Researcher: The target is sequestosome-1-like isoform X2 from Syngnathinae: MVARRISLKMVVKAYLLAEDEAVKEIHKFPFVCEEEWDAPTTVYELRQTISMRFFDEEDTAFEMFYRDGEGNLVAISSYEDLMMGVACMKDDLFLVDIKGTVIEDHF

The starting nanobody, numbered sequentially, is: EVQLVESGGGLVQTGGSLRLSCTASGSISSFFIIGWYRQVPGTQYELVAGIFSSGFINYEDSVKGRFTISRDNAKNTLYLQMNSLKPEDTGMYYCAGIDKATLRSSWGQGTQVTVSS

Backbone model:
Amino acid sequence: MVARRISLKMVVKAYLLAEDEAVKEIHKFPFVCEEEWDAPTTVYELRQTISMRFFDEEDTAFEMFYRDGEGNLVAISSYEDLMMGVACMKDDLFLVDIKGTVIEDHF
Amino acid sequence: EVQLVESGGGLVQTGGSLRLSCTASGSISSFFIIGWYRQVPGTQYELVAGIFSSGFINYEDSVKGRFTISRDNAKNTLYLQMNSLKPEDTGMYYCAGIDKATLRSSWGQGTQVTVSS
């Protein structure tokens, strides 16, 4: 029997936030959230896509967040965090907030 | 680990209806997302309909307006009402979700839906 994995198609809408949490930039892109078995590739893929879209470079320094049901920013650093955020979706858009942690001026 | 058992599949003519049921051995709230998936000839599992913890319901485009997913939390049961069935809907249907405790998917054994011309 072929191993069965859940794969969820969505559109990510990512918001780059300034230090005062004003929105600086927005990108939308398709994404496939795949169940992780062997390695944490799904969070890494999301991170690299965001890195390329906002900063035109892989592996840039930033933090990813989702907003919980009360509006709190909750960090996305593990597959579990990602799944908690995905489970909170209210439509087919997965909303992600981004904060830069290094050299905000170049943004 | 919460186990899932499907029922309600069968043979039906084009335009007919079926109602699938999925009974969980524990709370349906044990899943981040729980839903129905179908295996079409050639390999892949496609999401048919899923319920997120938020209550958001996502349907595959080809079934929108024809299929309705619902749940009864008191009975730990997930349903898929399938109306206006087409031959293209033929396949093995699975109840599945990502378990919050294991971070792995749990899948039922599947129930066959066959739609004849």

Modeller: Every structure and ranking here is a computed prediction, with no measured affinity behind it.

Researcher: What do Ser53→Gly and Phe56→Tyr do in the binder's CDR2?

Modeller: The variant ranks higher and becomes the parent sequence. Gly53 gives up serine's packing on target Ala87 but keeps the hydrogen bond between their backbones. Tyr56 still lies against target Met89, Lys90 and Asp91, and now hydrogen-bonds to the Asp92 backbone, while binder Arg104 loses its bond to target Glu36. The added hydroxyl plausibly suits this polar loop, though the two substitutions cannot be separated.

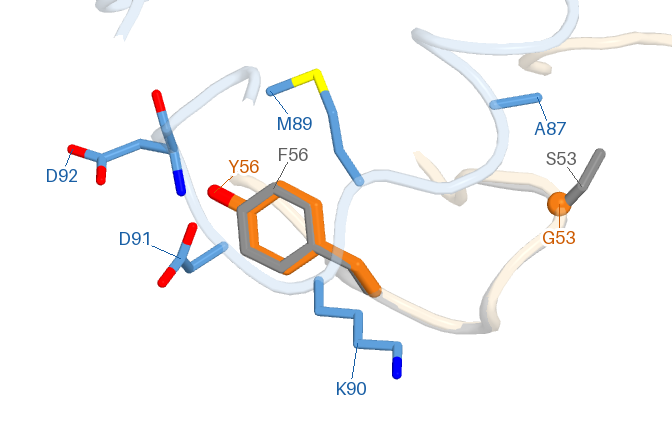
Ser53→Gly and Phe56→Tyr, with old side chains gray, new ones orange, and target Ala87 and Met89 to Asp92 blue. The close-ups each come from a single predicted structure, whose polar contacts are dashed; the text counts only contacts that most of the models share.

Researcher: What about Arg104→Phe with Ser105→His, in CDR3?

Modeller: That ranks far lower than the parent sequence. Phe104 finds no steady partner, whereas arginine rests on target Trp37. His105 keeps a side-chain hydrogen bond to target Glu35, but the bond from its own backbone disappears. Binder Tyr45 gains backbone bonds to target Arg5 and Ser7, apparently too little to compensate.

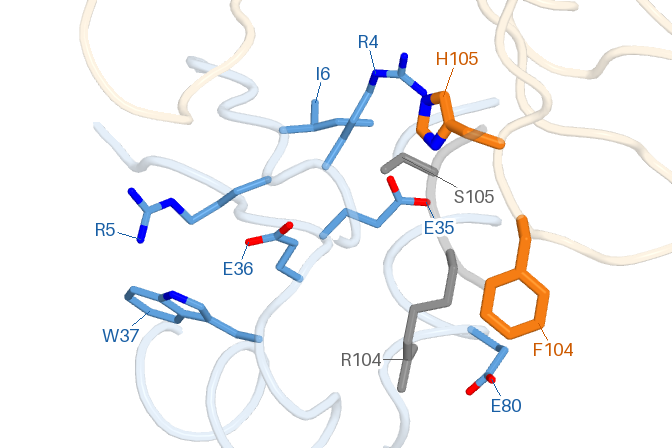
Arg104→Phe and Ser105→His near target Ile6, Glu35 and Trp37.

Researcher: And Leu103→Trp, in the same loop?

Modeller: It ranks lower. Leucine sits against Tyr79 and Glu80 on the target's helix; tryptophan leaves Tyr79 and reaches Met83 and Met84. Binder Phe32 and Ile98 both lose target Met83, so the large ring may be displacing its neighbours.

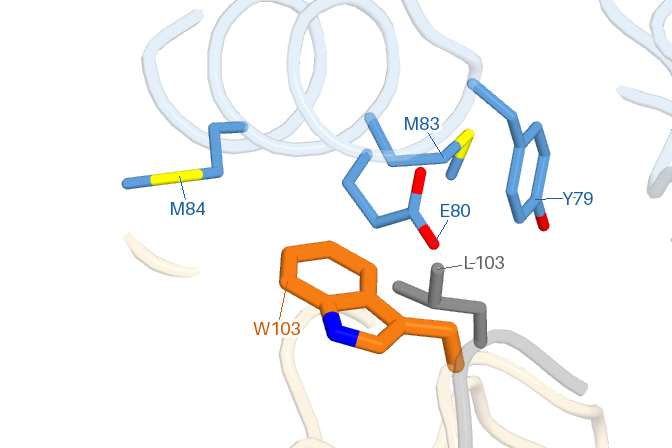
Leu103→Trp with target Tyr79, Glu80, Met83 and Met84.

Researcher: How do Gly53→Trp and Tyr56→Asn fare?

Modeller: Together they rank much lower. Trp53 touches target Met84, but binder positions 53 and 54 both lose their backbone-to-backbone bonds with target Ala87. Asn56 bonds to the target backbone from Ala87 to Met89, in place of tyrosine's broad contact. The new bonds seem a poor exchange for backbone pairing and aromatic packing.

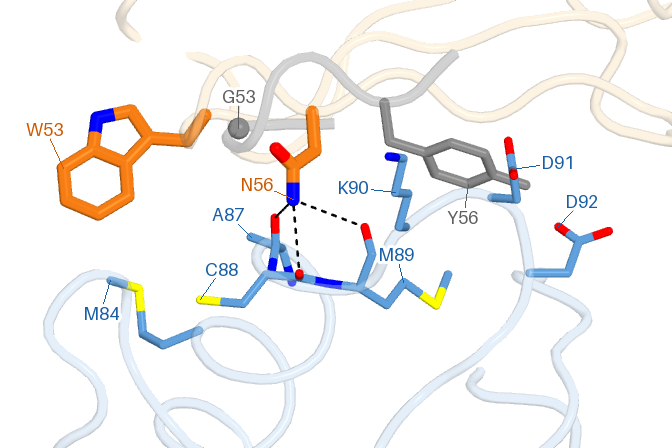
Gly53→Trp and Tyr56→Asn beside target Met84 and Ala87 to Asp92.

Researcher: What does Ser105→Ile do alone?

Modeller: The ranking is far lower. Isoleucine touches target Arg5 and Ile6 but makes neither of serine's hydrogen bonds to Glu35, and binder Gly108 loses its bond to target Arg4. Hydrophobic contact apparently cannot replace this polar anchoring.

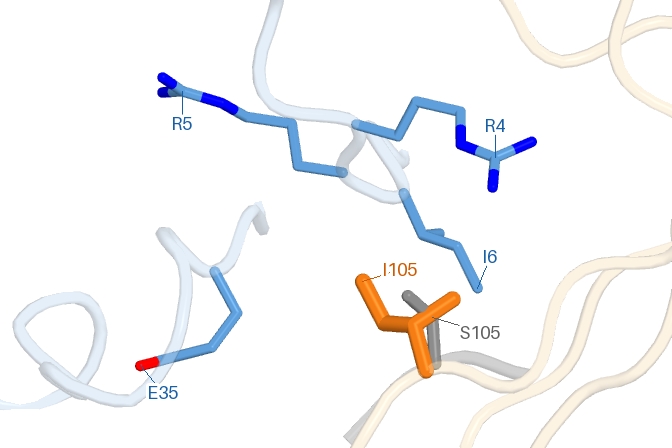
Ser105→Ile among target Arg4, Arg5, Ile6 and Glu35.

Researcher: And Ile33→Tyr, in CDR1?

Modeller: It ranks about level, so the parent sequence keeps isoleucine. Either side chain rests on Leu8 in a target strand, although binder Tyr56 loses target Met89 in the variant. The site seems to accept a ring without rewarding it.

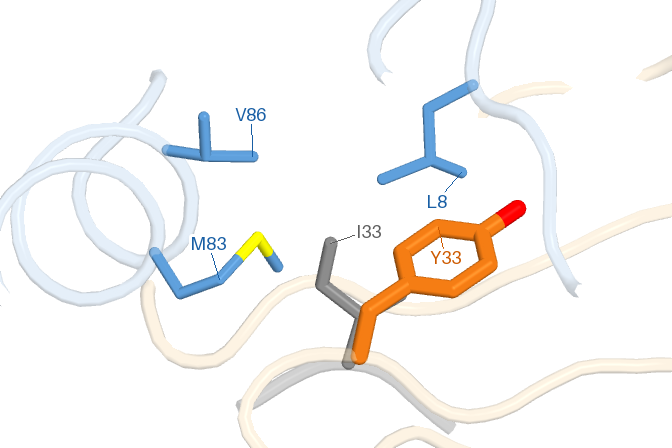
Ile33→Tyr near target Leu8, Met83 and Val86.

Researcher: Suppose Phe52→Leu in CDR2 accompanies Leu103→Phe.

Modeller: The pair ranks lower. Leu52 keeps target Met89 but no longer reaches Val86, and binder Tyr56 loses Met89. Phe103 adds target Met83 to Tyr79 and Glu80. Thinner hydrophobic cover from CDR2 may outweigh that gain, but either substitution could be responsible.

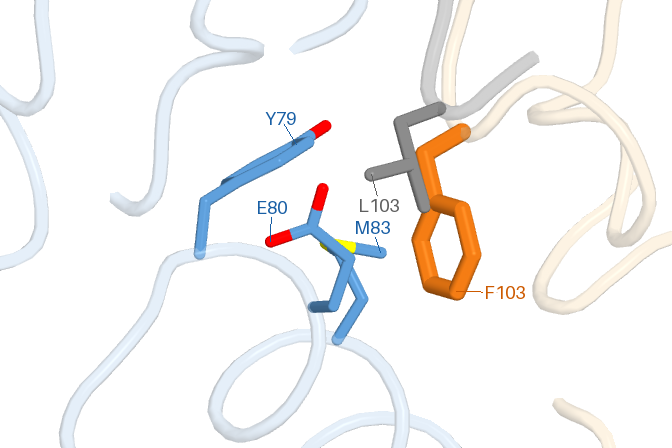
Leu103→Phe against target Tyr79, Glu80 and Met83.

Researcher: What happens with Gly97→Ser in CDR3?

Modeller: This variant ranks far lower. Both residues only graze target Ile6, and binder Tyr56 gains contact with target Asp92, so the contacts do not explain the drop. Glycine may permit a backbone shape that serine disfavors.

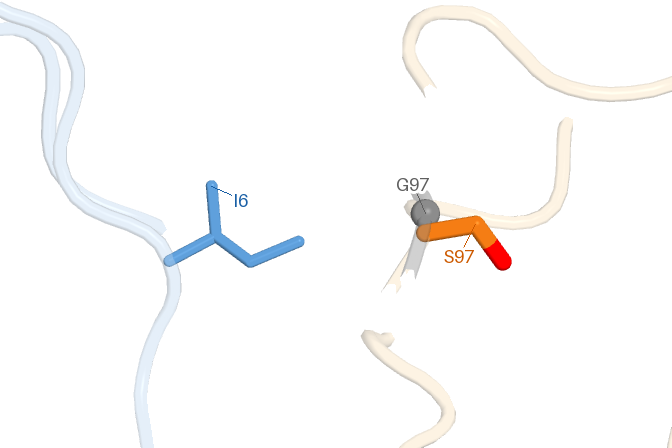
Gly97→Ser beside target Ile6.

Researcher: How about Phe32→Trp in CDR1?

Modeller: It ranks much lower. Tryptophan keeps phenylalanine's contacts with target Met83, Met84 and Ala87 and adds Glu80, while binder Ile33 trades target Leu8 for Ala87. Extra bulk against the helix may disturb how the loop sits.

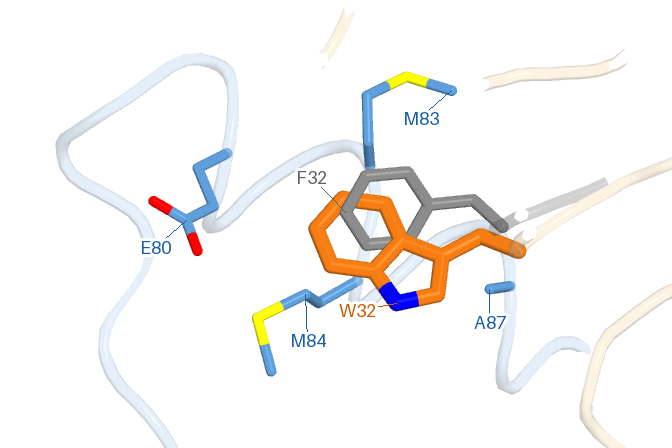
Phe32→Trp with target Glu80, Met83, Met84 and Ala87.

Researcher: And Phe52→Ile with Gly53→Phe?

Modeller: These rank lower. Both new side chains touch target Ala87, but position 52 leaves Val86 and Met89, and position 53 loses its backbone bond to Ala87. Binder Phe32 also loses that alanine, which suggests crowding around it.

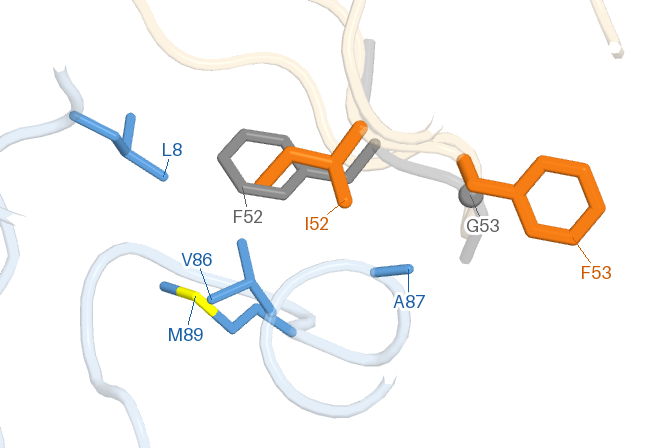
Phe52→Ile and Gly53→Phe near target Leu8, Val86, Ala87 and Met89.

Researcher: What of Gly53→Thr with Tyr56→Phe?

Modeller: The combination ranks lower. Thr53 preserves the backbone bond to target Ala87 and adds packing there. Phe56 covers target Met89 to Asp92 but lacks the hydroxyl that bonds to the Asp92 backbone. This roughly reverses the first variant, again supporting glycine and tyrosine as a pair.

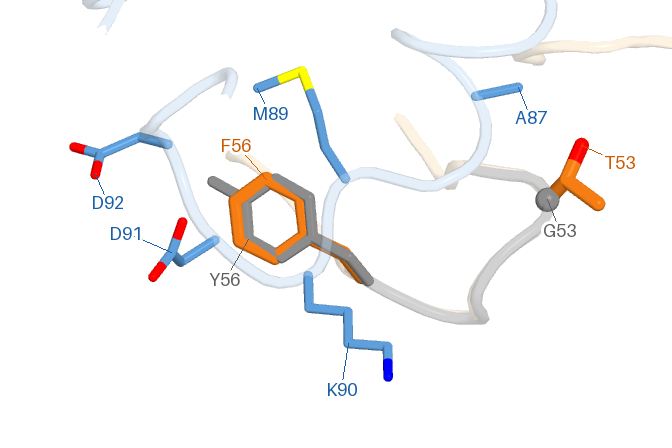
Gly53→Thr and Tyr56→Phe beside target Ala87 and Met89 to Asp92.

Researcher: How does Ser54→Phe, in CDR2, compare?

Modeller: It ranks far lower than the parent sequence. Serine pairs its backbone with target Ala87, touches Cys88 and hydrogen-bonds to the Met89 backbone. Phenylalanine retains only the Cys88 contact. The backbone at the end of this helix probably needs a small polar partner.

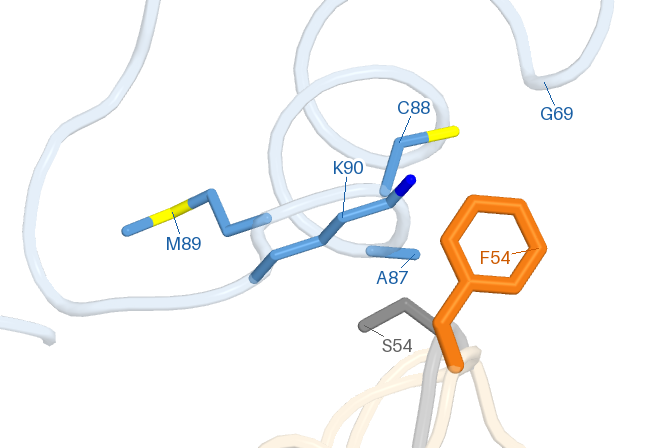
Ser54→Phe with target Ala87, Cys88, Met89 and Lys90.

Researcher: And Phe32→Ile together with Ser54→Trp?

Modeller: That ranks lower, and the binder shifts on the target. Ile32 keeps only target Met83. Trp54 lies against target Met89 and Lys90 without serine's hydrogen bonds, and binder Gly53 loses its bond to Ala87. Lost CDR2 anchoring is a plausible cause, though the shift blurs each substitution's share.

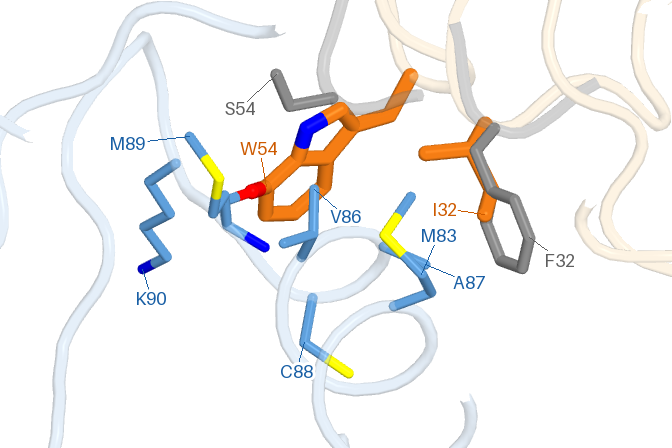
Phe32→Ile and Ser54→Trp near target Met83 and Val86 to Lys90, with the old binder laid onto the new pose.

Researcher: What about Phe32→Tyr and Tyr56→Gln?

Modeller: The result is a much lower rank. Tyr32 touches the same helix residues as phenylalanine. Gln56 keeps target Lys90 and bonds to Asp91, but loses Met89 and the Asp92 backbone bond. The missing ring at 56 may be the cost, although a hydroxyl at 32 could also sit badly among the target's methionines.

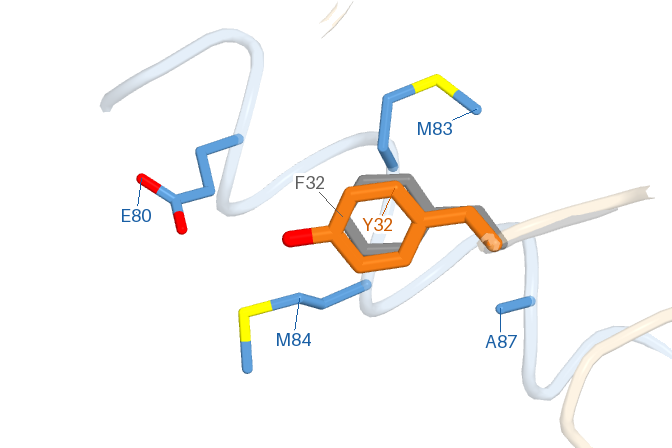
Phe32→Tyr beside target Glu80, Met83, Met84 and Ala87.

Researcher: What do Asn58→Arg in CDR2 and Lys100→Met in CDR3 do?

Modeller: They rank higher, and both enter the parent sequence. Asn58 has no steady partner, whereas the longer, positive arginine forms a salt bridge with target Asp92 and a hydrogen bond to the Lys9 backbone. Binder Tyr56 gains another bond to Asp92. Position 100 makes no lasting contact either way, so arginine is the likelier contributor, though no variant isolates it.

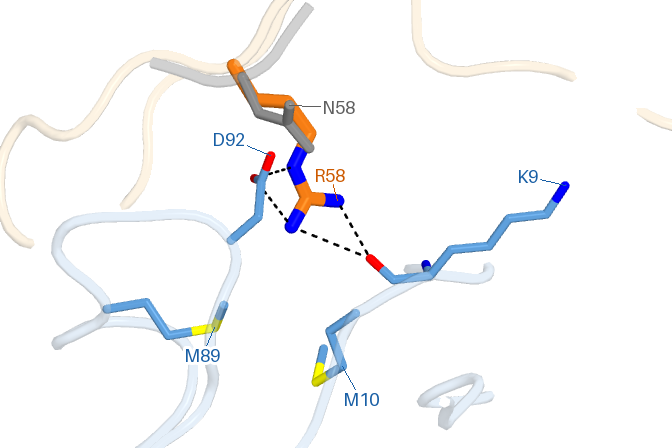
Asn58→Arg with target Lys9, Met10, Met89 and Asp92.

Researcher: And Ser105→Tyr?

Modeller: It ranks far lower. The ring touches target Ile6 and Glu35, but both hydrogen bonds to Glu35 vanish. Binder Phe32, Ile33 and Ile98 also lose hydrophobic contacts. Tyrosine presumably holds its hydroxyl too far out to stand in for serine.

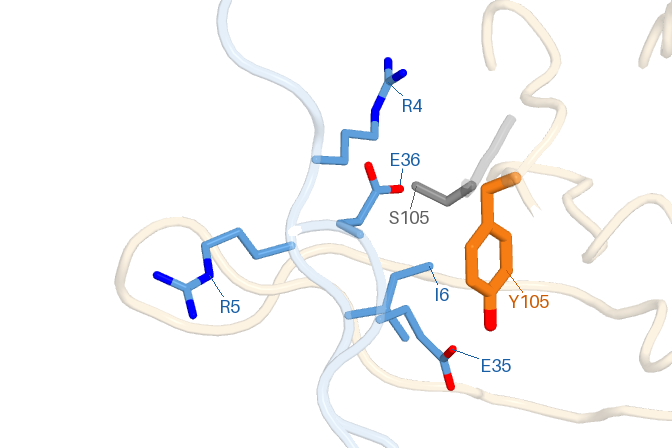
Ser105→Tyr near target Arg4 to Ile6, Glu35 and Glu36.

Researcher: How do Ile33→Val and Gly53→Ser fare?

Modeller: This pair ranks lower. The shorter Val33 only brushes target Leu8, and Ser53 loses the backbone bond to target Ala87, although binder Ser54 gains a bond there. Either loosened contact could account for the result.

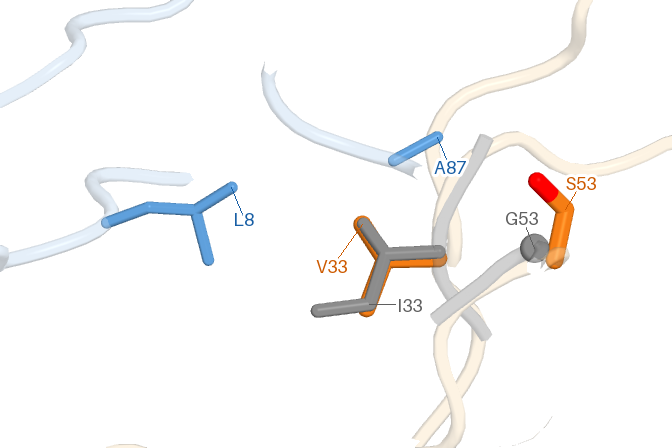
Ile33→Val and Gly53→Ser beside target Leu8 and Ala87.

Researcher: What about Phe32→Val?

Modeller: It ranks higher and joins the parent sequence. Valine keeps target Met83 and Ala87 and exchanges Met84 for Val86. Binder Leu103 now reaches target Met83, while binder Arg104 loses a bond to the target's Trp37 backbone. A compact hydrophobic residue may let both loops settle against the helix. The similar Ile32 appears only alongside Trp54, which could mask any benefit.

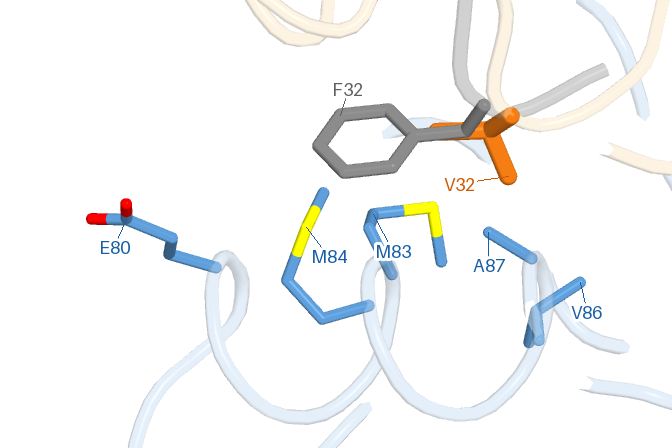
Phe32→Val with target Glu80, Met83, Met84, Val86 and Ala87.

Researcher: And Tyr56→Pro with Arg104→Tyr?

Modeller: The variant ranks lower. Pro56 retains only target Lys90, losing Asp91 and the bonds to Asp92. Binder Gly53 and Ser54 lose their bonds to target Ala87 and Met89, respectively. Position 104 scarcely meets the target before or after, so disruption of CDR2 by proline seems the likelier cause.

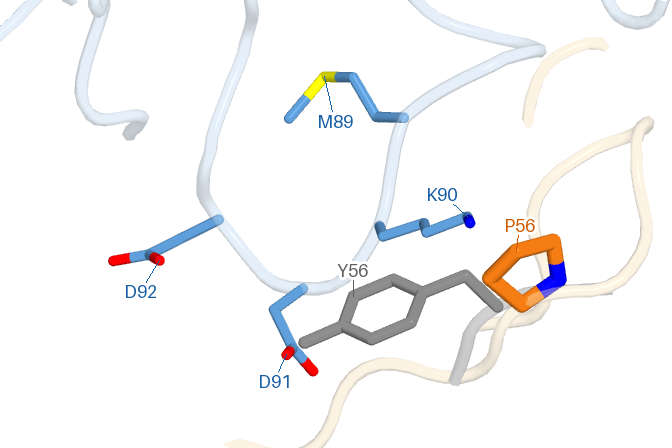
Tyr56→Pro beside target Met89, Lys90, Asp91 and Asp92.

Researcher: Which design is best overall?

Modeller: The one carrying Phe32→Val, Ser53→Gly, Phe56→Tyr, Asn58→Arg and Lys100→Met. It ranks far higher than the start, and its interface is predicted with confidence.

Its sequence is: EVQLVESGGGLVQTGGSLRLSCTASGSISSFVIIGWYRQVPGTQYELVAGIFGSGYIRYEDSVKGRFTISRDNAKNTLYLQMNSLKPEDTGMYYCAGIDMATLRSSWGQGTQVTVSS

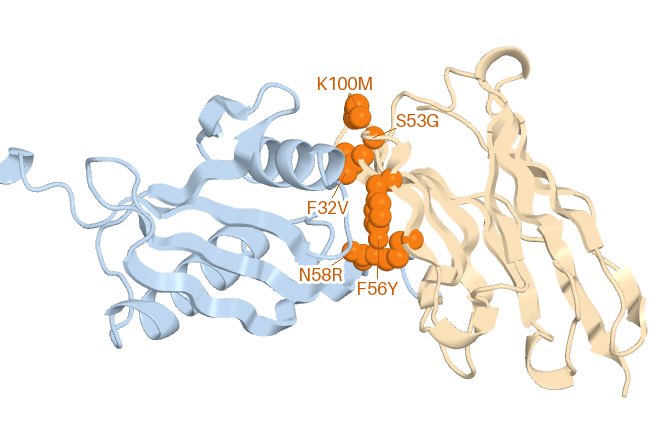
The final complex, with the target pale blue, the binder pale orange and side chains that differ from the start as orange spheres.

Researcher: What does this target want from a binder?

Modeller: The predictions favor a CDR2 fitted closely to the end of the target's helix and the following loop. That means aromatic Phe52 over target Val86 and Met89, small Gly53 and Ser54 pairing with the Ala87 backbone, and Tyr56 and Arg58 offering a hydroxyl and a positive charge to Asp92. Among these, only Ser54 is tested alone.

On the target's helix, they favor moderate aliphatic side chains, binder Val32 and Leu103, while target Leu8 accepts isoleucine or tyrosine at binder position 33. In CDR3 they favor Gly97 and a small polar Ser105 bonded to target Glu35. Binder Tyr37, Tyr45, Ile98 and Trp107 cover target Arg4 to Ile6, but are never varied.

The predictions disfavor large side chains at binder positions 32, 53, 54, 103 and 105, loss of the tyrosine at 56, and added packing that costs the hydrogen bonds to target Ala87 or Glu35.